Shaping a minibinder against a HIRAN domain-containing protein

A surface that mixes exposed hydrophobic side chains, polar loops and positive charges poses a chemical problem: a binder must cover the greasy parts while compensating the polar groups that it shields from water. The target here, a HIRAN domain-containing protein from Eubacteriales, presented such a surface. All structures and binding outcomes below were computed, and none was measured.

Target sequence: MKLHCKRKEAPLQLTEPERYVTITGFQHYYGAQPFKIGQLIRCCKQPDNPYDADAICCSLPPIGTVGYLANSPQTVAGGTMSAGHIYDHVPRRFYVRVCFTSFTKIICKVAPGTLAELNREMQEQLAKNDSWDCE

Starting minibinder, 86 residues: SEERQRELDEFAENATPEEIEAEYKRRVEQYLRMLRNNPEFLRELRKVFPEEDVRRLFRDPETLRRVAQNFYRKMGPRFEELLRRQ

The predicted pose of the binder on its target:
């Protein structure tokens, strides 16, 4: 039996390149405040979105939607992939990690790791501290 | 500042993926340097960690970033105020 991890042609430095995206529209929600460096942001495809079939919603529990992946030339930062470009290269649900912010754009990269690992990290980022004083 | 944020808009508009990664790494390093030089953050760390572990932590950027995130959760907005005072 052969593993499907094709070991074959000696790894020719075929590591996955970093995939960057832009979050925009955040001014309509909570502004830039949620987007701290290293913060995981939840992304989910919205195929039924009436305004954009390539819509990928960005959210941060428990506050909900914080923006959308940019999908137009005016909003997509250079060096980042538009929502339409990355659409077929990501699952329905995935995480991005905040790299930095600018006045109109939030620059992120797709977070590596399994969904289970990233779910756990996000919960740690969101956990309240109040229990340590009340035990 | 708003002016610096607008300059970052122009940077982002024309950046390559390599330039984005370099800017991210630069900002992470600036953040870690600010943490390492902040007396209030050091005081908080020493309440939790032995001095040897504090020194080891400052040589491990990834771990330091995660520890700082834990302090952010603990202190909330006051953590940002603490960092700004330096």
């Amino acid at each position: 039996m052969k593993l499907h991890c094709k070991r074959k042609e000696a790894p020719l430095q075929l590591t996955e390149p970093e995939r960057y995206v832009t979050i925009t529209g955040f001014q309509h929600y909570y502004g830039a405040q949620p987007f701290k460096i290293g913060q995981l942001i939840r992304c989910c495809k919205q195929p039924d979105n009436p305004y954009d079939a390539d819509a990928i919603c960005c959210s941060l529990p428990p506050i909900g939607t914080v923006g959308y992946l940019a999908n137009s030339p005016q909003t997509v930062a250079g060096g980042t992939m538009s929502a339409g470009h990355i659409y077929d290269h990501v699952p329905r649900r995935f995480y991005v990690r905040v790299c930095f912010t600018s006045f109109t754009k939030i620059i992120c990269k797709v977070a590596p790791g399994t969904l289970a690992e990233l779910n756990r990290e996000m919960q740690e980022q969101l956990a309240k501290n109040d229990s340590w004083d009340c035990e | 500042s708003e002016e610096r944020q607008r300059e970052l808009d122009e940077f982002a508009e024309n950046a390559t993926p390599e330039e984005i990664e370099a800017e991210y790494k630069r900002r992470v390093e600036q953040y870690l340097r600010m943490l390492r030089n902040n007396p209030e953050f050091l005081r908080e760390l020493r309440k939790v960690f032995p001095e040897e572990d504090v020194r080891r932590l400052f040589r491990d950027p990834e771990t330091l970033r995660r520890v700082a995130q834990n302090f952010y959760r603990k202190m909330g907005p006051r953590f940002e105020e603490l960092l700004r005072r330096q």

Each variant introduced several swaps into the parent, the best binder so far. Swaps were carried forward only when their variant became the new parent.

The first variant combined Phe11Leu, Glu23Met and Val28Lys. Binder Phe11 and Glu23 had rested on target Phe100, while Val28 grazed target Ile37. Calculations indicated that the swaps strongly disfavored complex formation. No reliable pose emerged, though losing an aromatic ring and adding charge beside a hydrophobic patch were plausible costs.

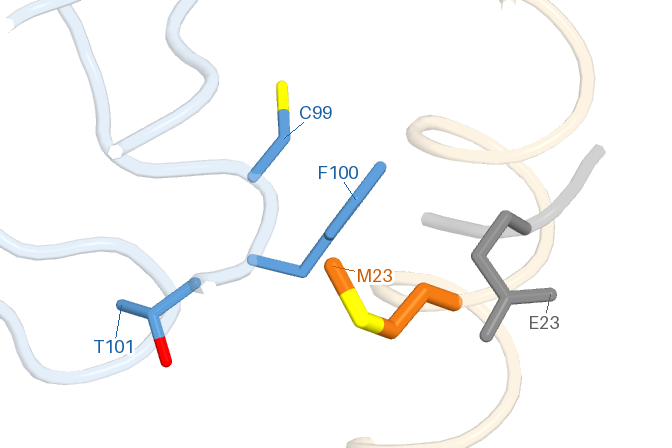
Glu23Met overlaid on the parent's pose, with the old side chain gray, the new one orange, and target Cys99, Phe100 and Thr101 blue. Dashes in these pictures mark polar contacts in a single prediction; some don't hold up in repeat predictions, and the text doesn't count them.

Glu2Trp and Glu21Ile replaced one glutamate lying against target Phe103 and another that hydrogen-bonded to target Tyr20 and formed a salt bridge with target Lys109. As a result, much predicted affinity was lost. The binder could not be placed reliably, perhaps because isoleucine can make neither polar interaction.

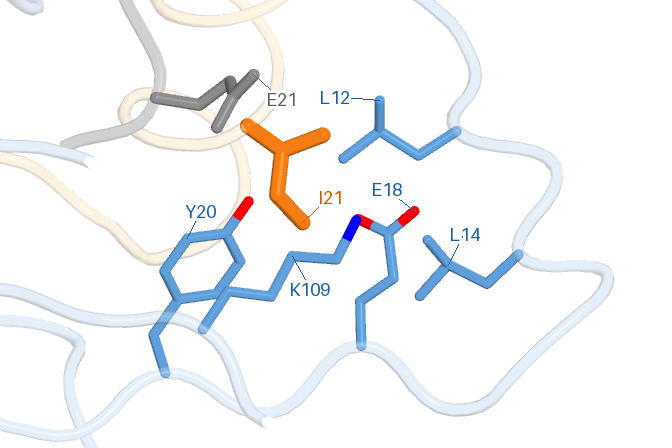
Glu21Ile near target Glu18, Tyr20 and Lys109.

Leu8Gln, Asp9His and Tyr24Thr came next. Binder Leu8 had touched target Ser102, Asp9 had hydrogen-bonded to the target's Ser102–Thr104 loop, and Tyr24 had covered target Ile37, Cys99 and Lys109. This binder was predicted to underperform the parent severely. Its pose was uncertain, but both the loop's hydrogen bonds and the aromatic packing probably suffered.

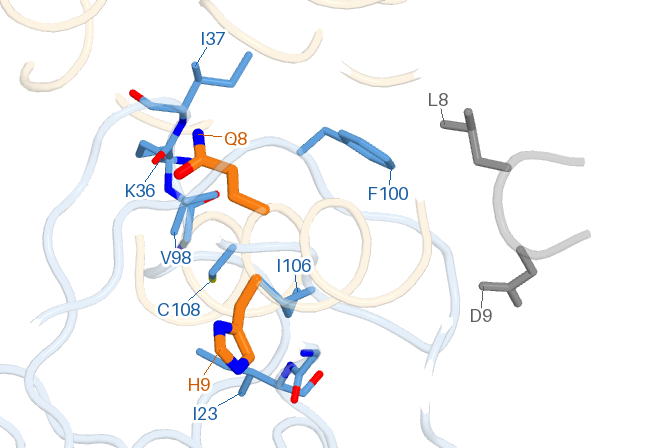
Asp9His and Leu8Gln overlaid on the parent's pose, with target Ile37, Val98 and Phe100.

Val28Ile, Arg65Met and Lys74Leu replaced residues that respectively brushed target Ile37, approached the like charge of target Arg97, and grazed target Asn129. The predicted call was reduced binding. Without a dependable pose, the contacts offered no explanation.

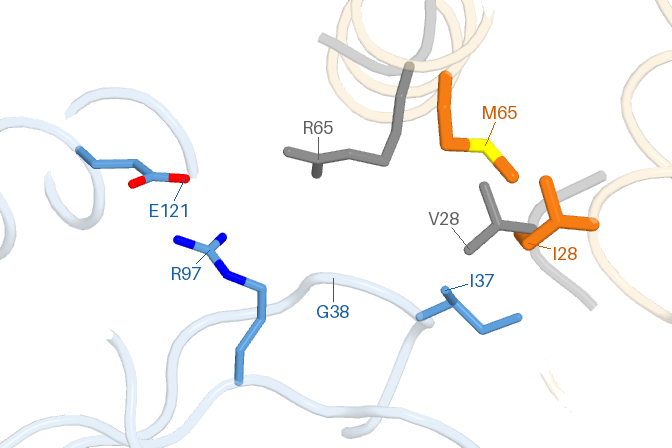
Arg65Met and Val28Ile overlaid on the parent's pose, with target Ile37, Gly38 and Arg97.

Gln69Asn and Tyr72Arg altered the binder's fifth helix, where the glutamine had skimmed target Ile37, Gly38, Gln39 and Gln125, and the tyrosine had scarcely reached target Lys36. Tighter binding was computed, and this variant became the parent. Binder Asn69 remained loosely engaged, while Arg72 lay against target Lys36. Packing between these long side chains may have outweighed their like charges.

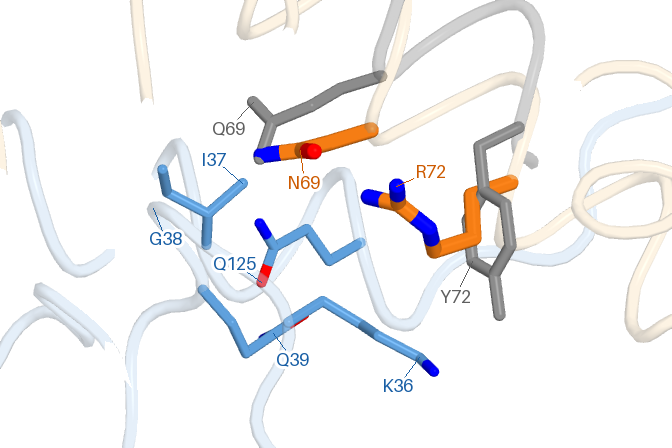
Gln69Asn and Tyr72Arg near target Lys36, Ile37 and Gln125.

Gln5Ser, Ile20Gly and Val67Trp followed. Binder Gln5 had hydrogen-bonded along target Thr101–Phe103, Ile20 had nestled against target Tyr20, Gly79 and Ile107, and Val67 had no lasting contact. Calculations indicated that the combination strongly disfavored association. No clear pose resulted; glycine may have both emptied a hydrophobic contact and destabilized the second helix.

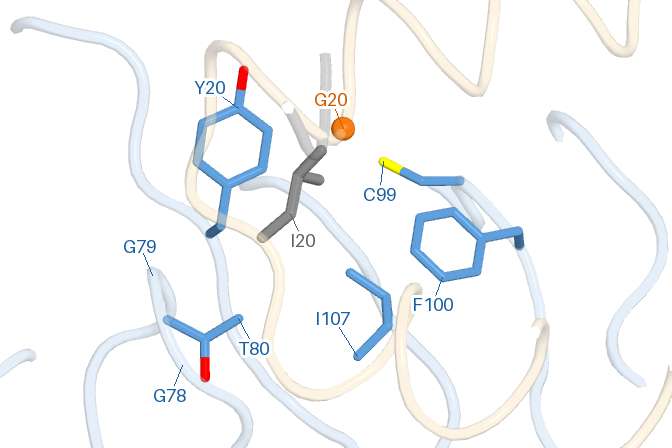
Ile20Gly overlaid on the parent's pose, with target Tyr20, Gly79 and Ile107.

Tyr31Phe and Arg73Phe changed a tyrosine without a steady partner and an arginine resting on target Gln125. Predicted affinity fell sharply as a result. The binder's placement became uncertain, which these modest original contacts did not explain.

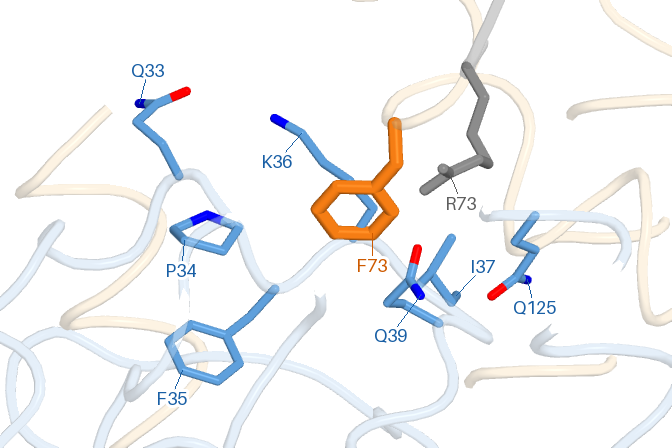
Arg73Phe overlaid on the parent's pose, with target Lys36, Gln39 and Gln125.

Arg27Gln, Phe49Tyr and Arg65Leu were tried together. Binder Arg27 had covered target Ile37 and Phe100, Phe49 had no steady contact, and Arg65 had hydrogen-bonded to the backbone of target Gly38 while pressing against target Arg97. This variant was predicted to outbind the parent by a wide margin and replaced it. Binder Leu65 settled on target Ile37 and Gly38, Gln27 made only light contact, Tyr49 stayed unengaged, and Asn69 gained a hydrogen bond to the backbone of target Ile37. Trading repulsion for hydrophobic packing probably helped, although the earlier Arg65Met variant suggested that removing this charge was no guarantee.

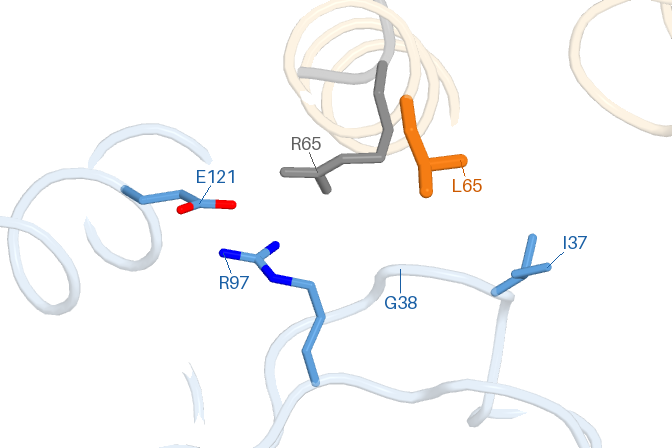
Arg65Leu near target Ile37, Gly38 and Arg97.

Leu8Ile, Asp9Glu and Phe11Met altered first-helix residues that had met target Ser102, the Ser102–Thor104 loop and Phe100, respectively. The prediction was reduced binding. The replacements kept those contacts, but binder Gln5 lost its hydrogen bonds to target Thr101, and binder Glu2 left target Phe103. Accommodating the reshaped side chains may have shifted the helix.

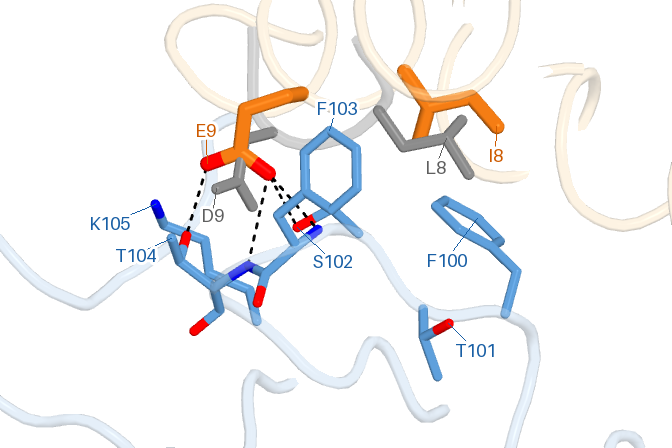
Asp9Glu and Leu8Ile beside target Phe100 through Lys105.

The next variant carried Ala15Ser, Ile20Phe and Asn69Glu. Binder Ala15 and Asn69 had hydrogen-bonded to the target backbone at Gly79 and Ile37, respectively, while Ile20 met target Tyr20, Gly79 and Ile107. Much weaker binding was computed. No trustworthy pose remained, and crowding by the phenyl ring was one possible cause.

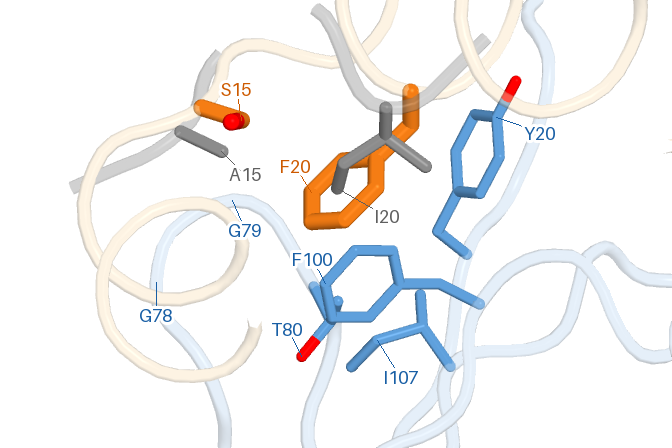
Ile20Phe and Ala15Ser near target Tyr20, Gly79 and Ile107.

Gln5Glu and Leu35Met replaced the glutamine bonded to target Thr101–Phe103 and a leucine with no persistent contact. Calculations indicated that the pair was roughly neutral toward complex formation, so the parent stayed. Binder Glu5 lost the side-chain hydrogen bonds but kept its packing and its backbone bond to target Phe103, suggesting that the lost bonds were dispensable here.

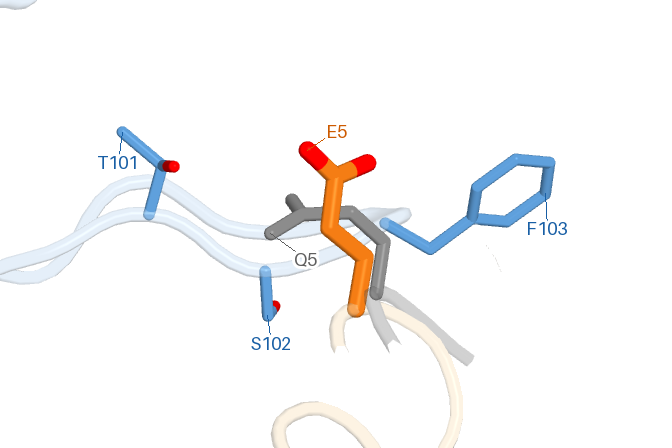
Gln5Glu beside target Thr101, Ser102 and Phe103.

Gln5Glu was then combined with Tyr49Phe and Asn69Gln. Binder Gln5 had held the same target segment, Tyr49 had no regular partner, and Asn69 had bonded to the backbone of target Ile37. As a result of these swaps, predicted affinity was lost. Binder Glu5 behaved as before, but Gln69 lay on target Gly38 without the hydrogen bond, and Glu21 lost its salt bridge to target Lys109. The longer amide at position 69 was a reasonable suspect.

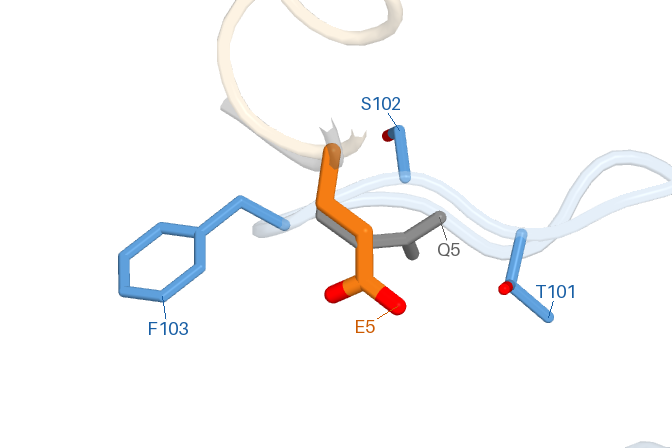
Gln5Glu with target Thr101 through Phe103.

Leu8Tyr and Tyr24Phe changed the leucine on target Ser102 and the tyrosine on target Ile37, Cys99 and Lys109. This binder was predicted to fall far short of the parent. Both replacements retained their partners, and binder Phe24 also reached target Arg97, while Leu65 left target Ile37. Added bulk at position 8 or the missing hydroxyl may have mattered, but the contacts hardly explained so large a loss.

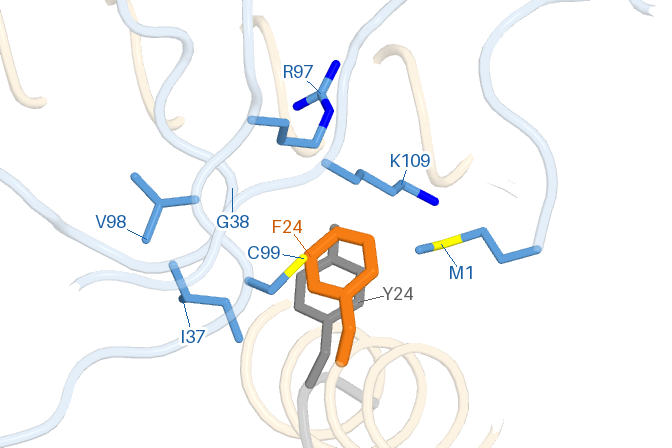
Tyr24Phe near target Ile37, Arg97, Cys99 and Lys109.

Leu8Trp and Tyr24Trp revisited those contacts alongside Arg73Val, whose arginine had touched target Leu60, Gln125 and Leu126 and bonded to the backbone of target Pro61. The predicted call was greatly reduced binding. No convincing pose formed, possibly because the tryptophans were too bulky.

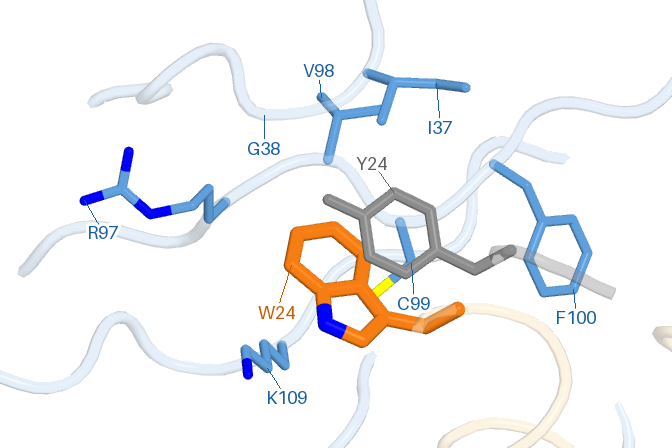
Tyr24Trp near target Ile37, Cys99 and Lys109.

Ala12Ile, Pro17Arg and Arg73Phe followed. Binder Ala12 had shared a backbone hydrogen bond with target Gly78, binder Pro17 had met target Tyr20 and Gly79, and Arg73 had the contacts just described. Tighter binding was computed, making this the parent. Binder Ile12 kept the backbone bond and reached target Ala77, Phe100, Lys105 and Ile107. Binder Arg17 lay on target Pro17 and Tyr20, and Phe73 on target Gln125. Isoleucine's added hydrophobic packing was the likeliest benefit, though it was never isolated; Arg73Phe had also appeared in a much poorer variant.

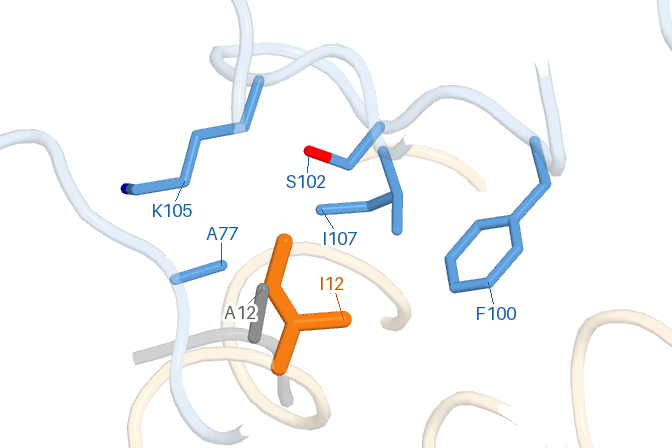
Ala12Ile among target Ala77, Phe100, Lys105 and Ile107.

Glu13Ile and Arg72Tyr replaced a glutamate grazing target Gly78 and the arginine against target Lys36. Calculations indicated that they disfavored complex formation. Binder Ile13 remained peripheral and Tyr72 found no lasting partner, supporting the inference that arginine's packing was useful.

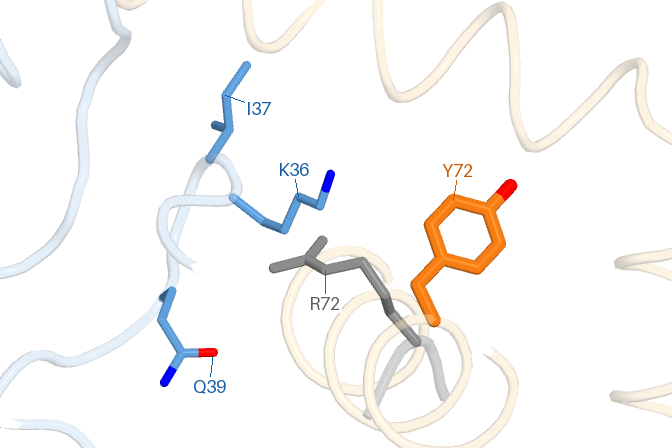
Arg72Tyr near target Lys36, Ile37 and Gln39.

Glu13His, Glu23Phe and Arg56Asn changed residues that respectively brushed target Gly78, rested on target Phe100 and made no steady contact. As a result, much predicted affinity was lost. The pose was unresolved and the cause unclear, although both variants placing a hydrophobic residue at binder position 23 fared badly.

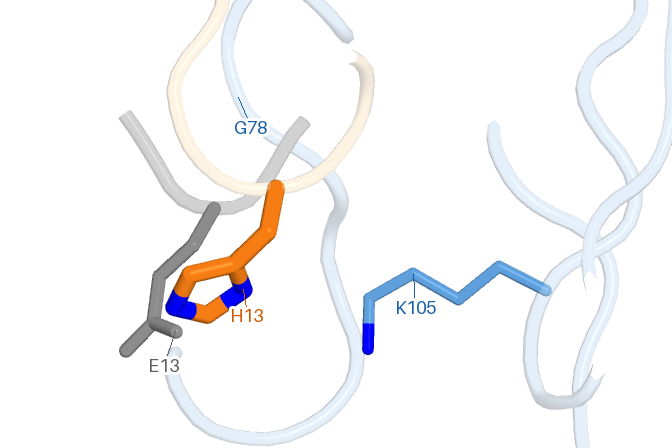
Glu13His near target Gly78 and Lys105.

The best design carried Ala12Ile, Pro17Arg, Arg27Gln, Phe49Tyr, Arg65Leu, Gln69Asn, Tyr72Arg and Arg73Phe. It was predicted to bind far better than the starting design, with a confidently modelled interface.

Final sequence: SEERQRELDEFIENATREEIEAEYKRQVEQYLRMLRNNPEFLRELRKVYPEEDVRRLFRDPETLLRVANNFRFKMGPRFEELLRRQ

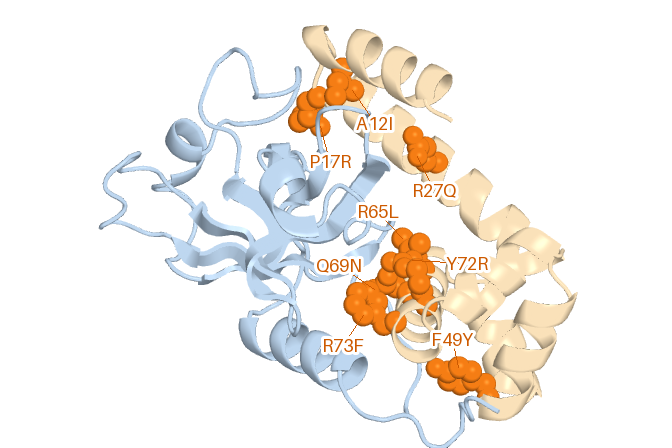
The final complex, with the target pale blue, the binder pale orange and side chains differing from the start as orange spheres.

The predictions favored hydrophobic cover around target Phe100 and Tyr20, supplied by binder Ile12, Ile20 and Tyr24. Beside it, they favored the short carboxylate of binder Asp9 at the target's Ser102–Thr104 loop, with backbone hydrogen bonds from binder positions 5, 12 and 15. On the fifth helix, they favored leucine at 65 against target Ile37, a short amide at 69 for hydrogen bonding, and arginine at 72 along target Lys36. In the final model, binder Phe71, Lys74 and Met75 also gathered on target Trp132.

The predictions disfavored variants with glycine or phenylalanine at binder position 20, aromatic bulk at 8, hydrophobic replacements for Glu21 or Glu23, or any tested substitute for Asp9 or Tyr24. Because swaps always came in groups, each of these preferences remained an inference.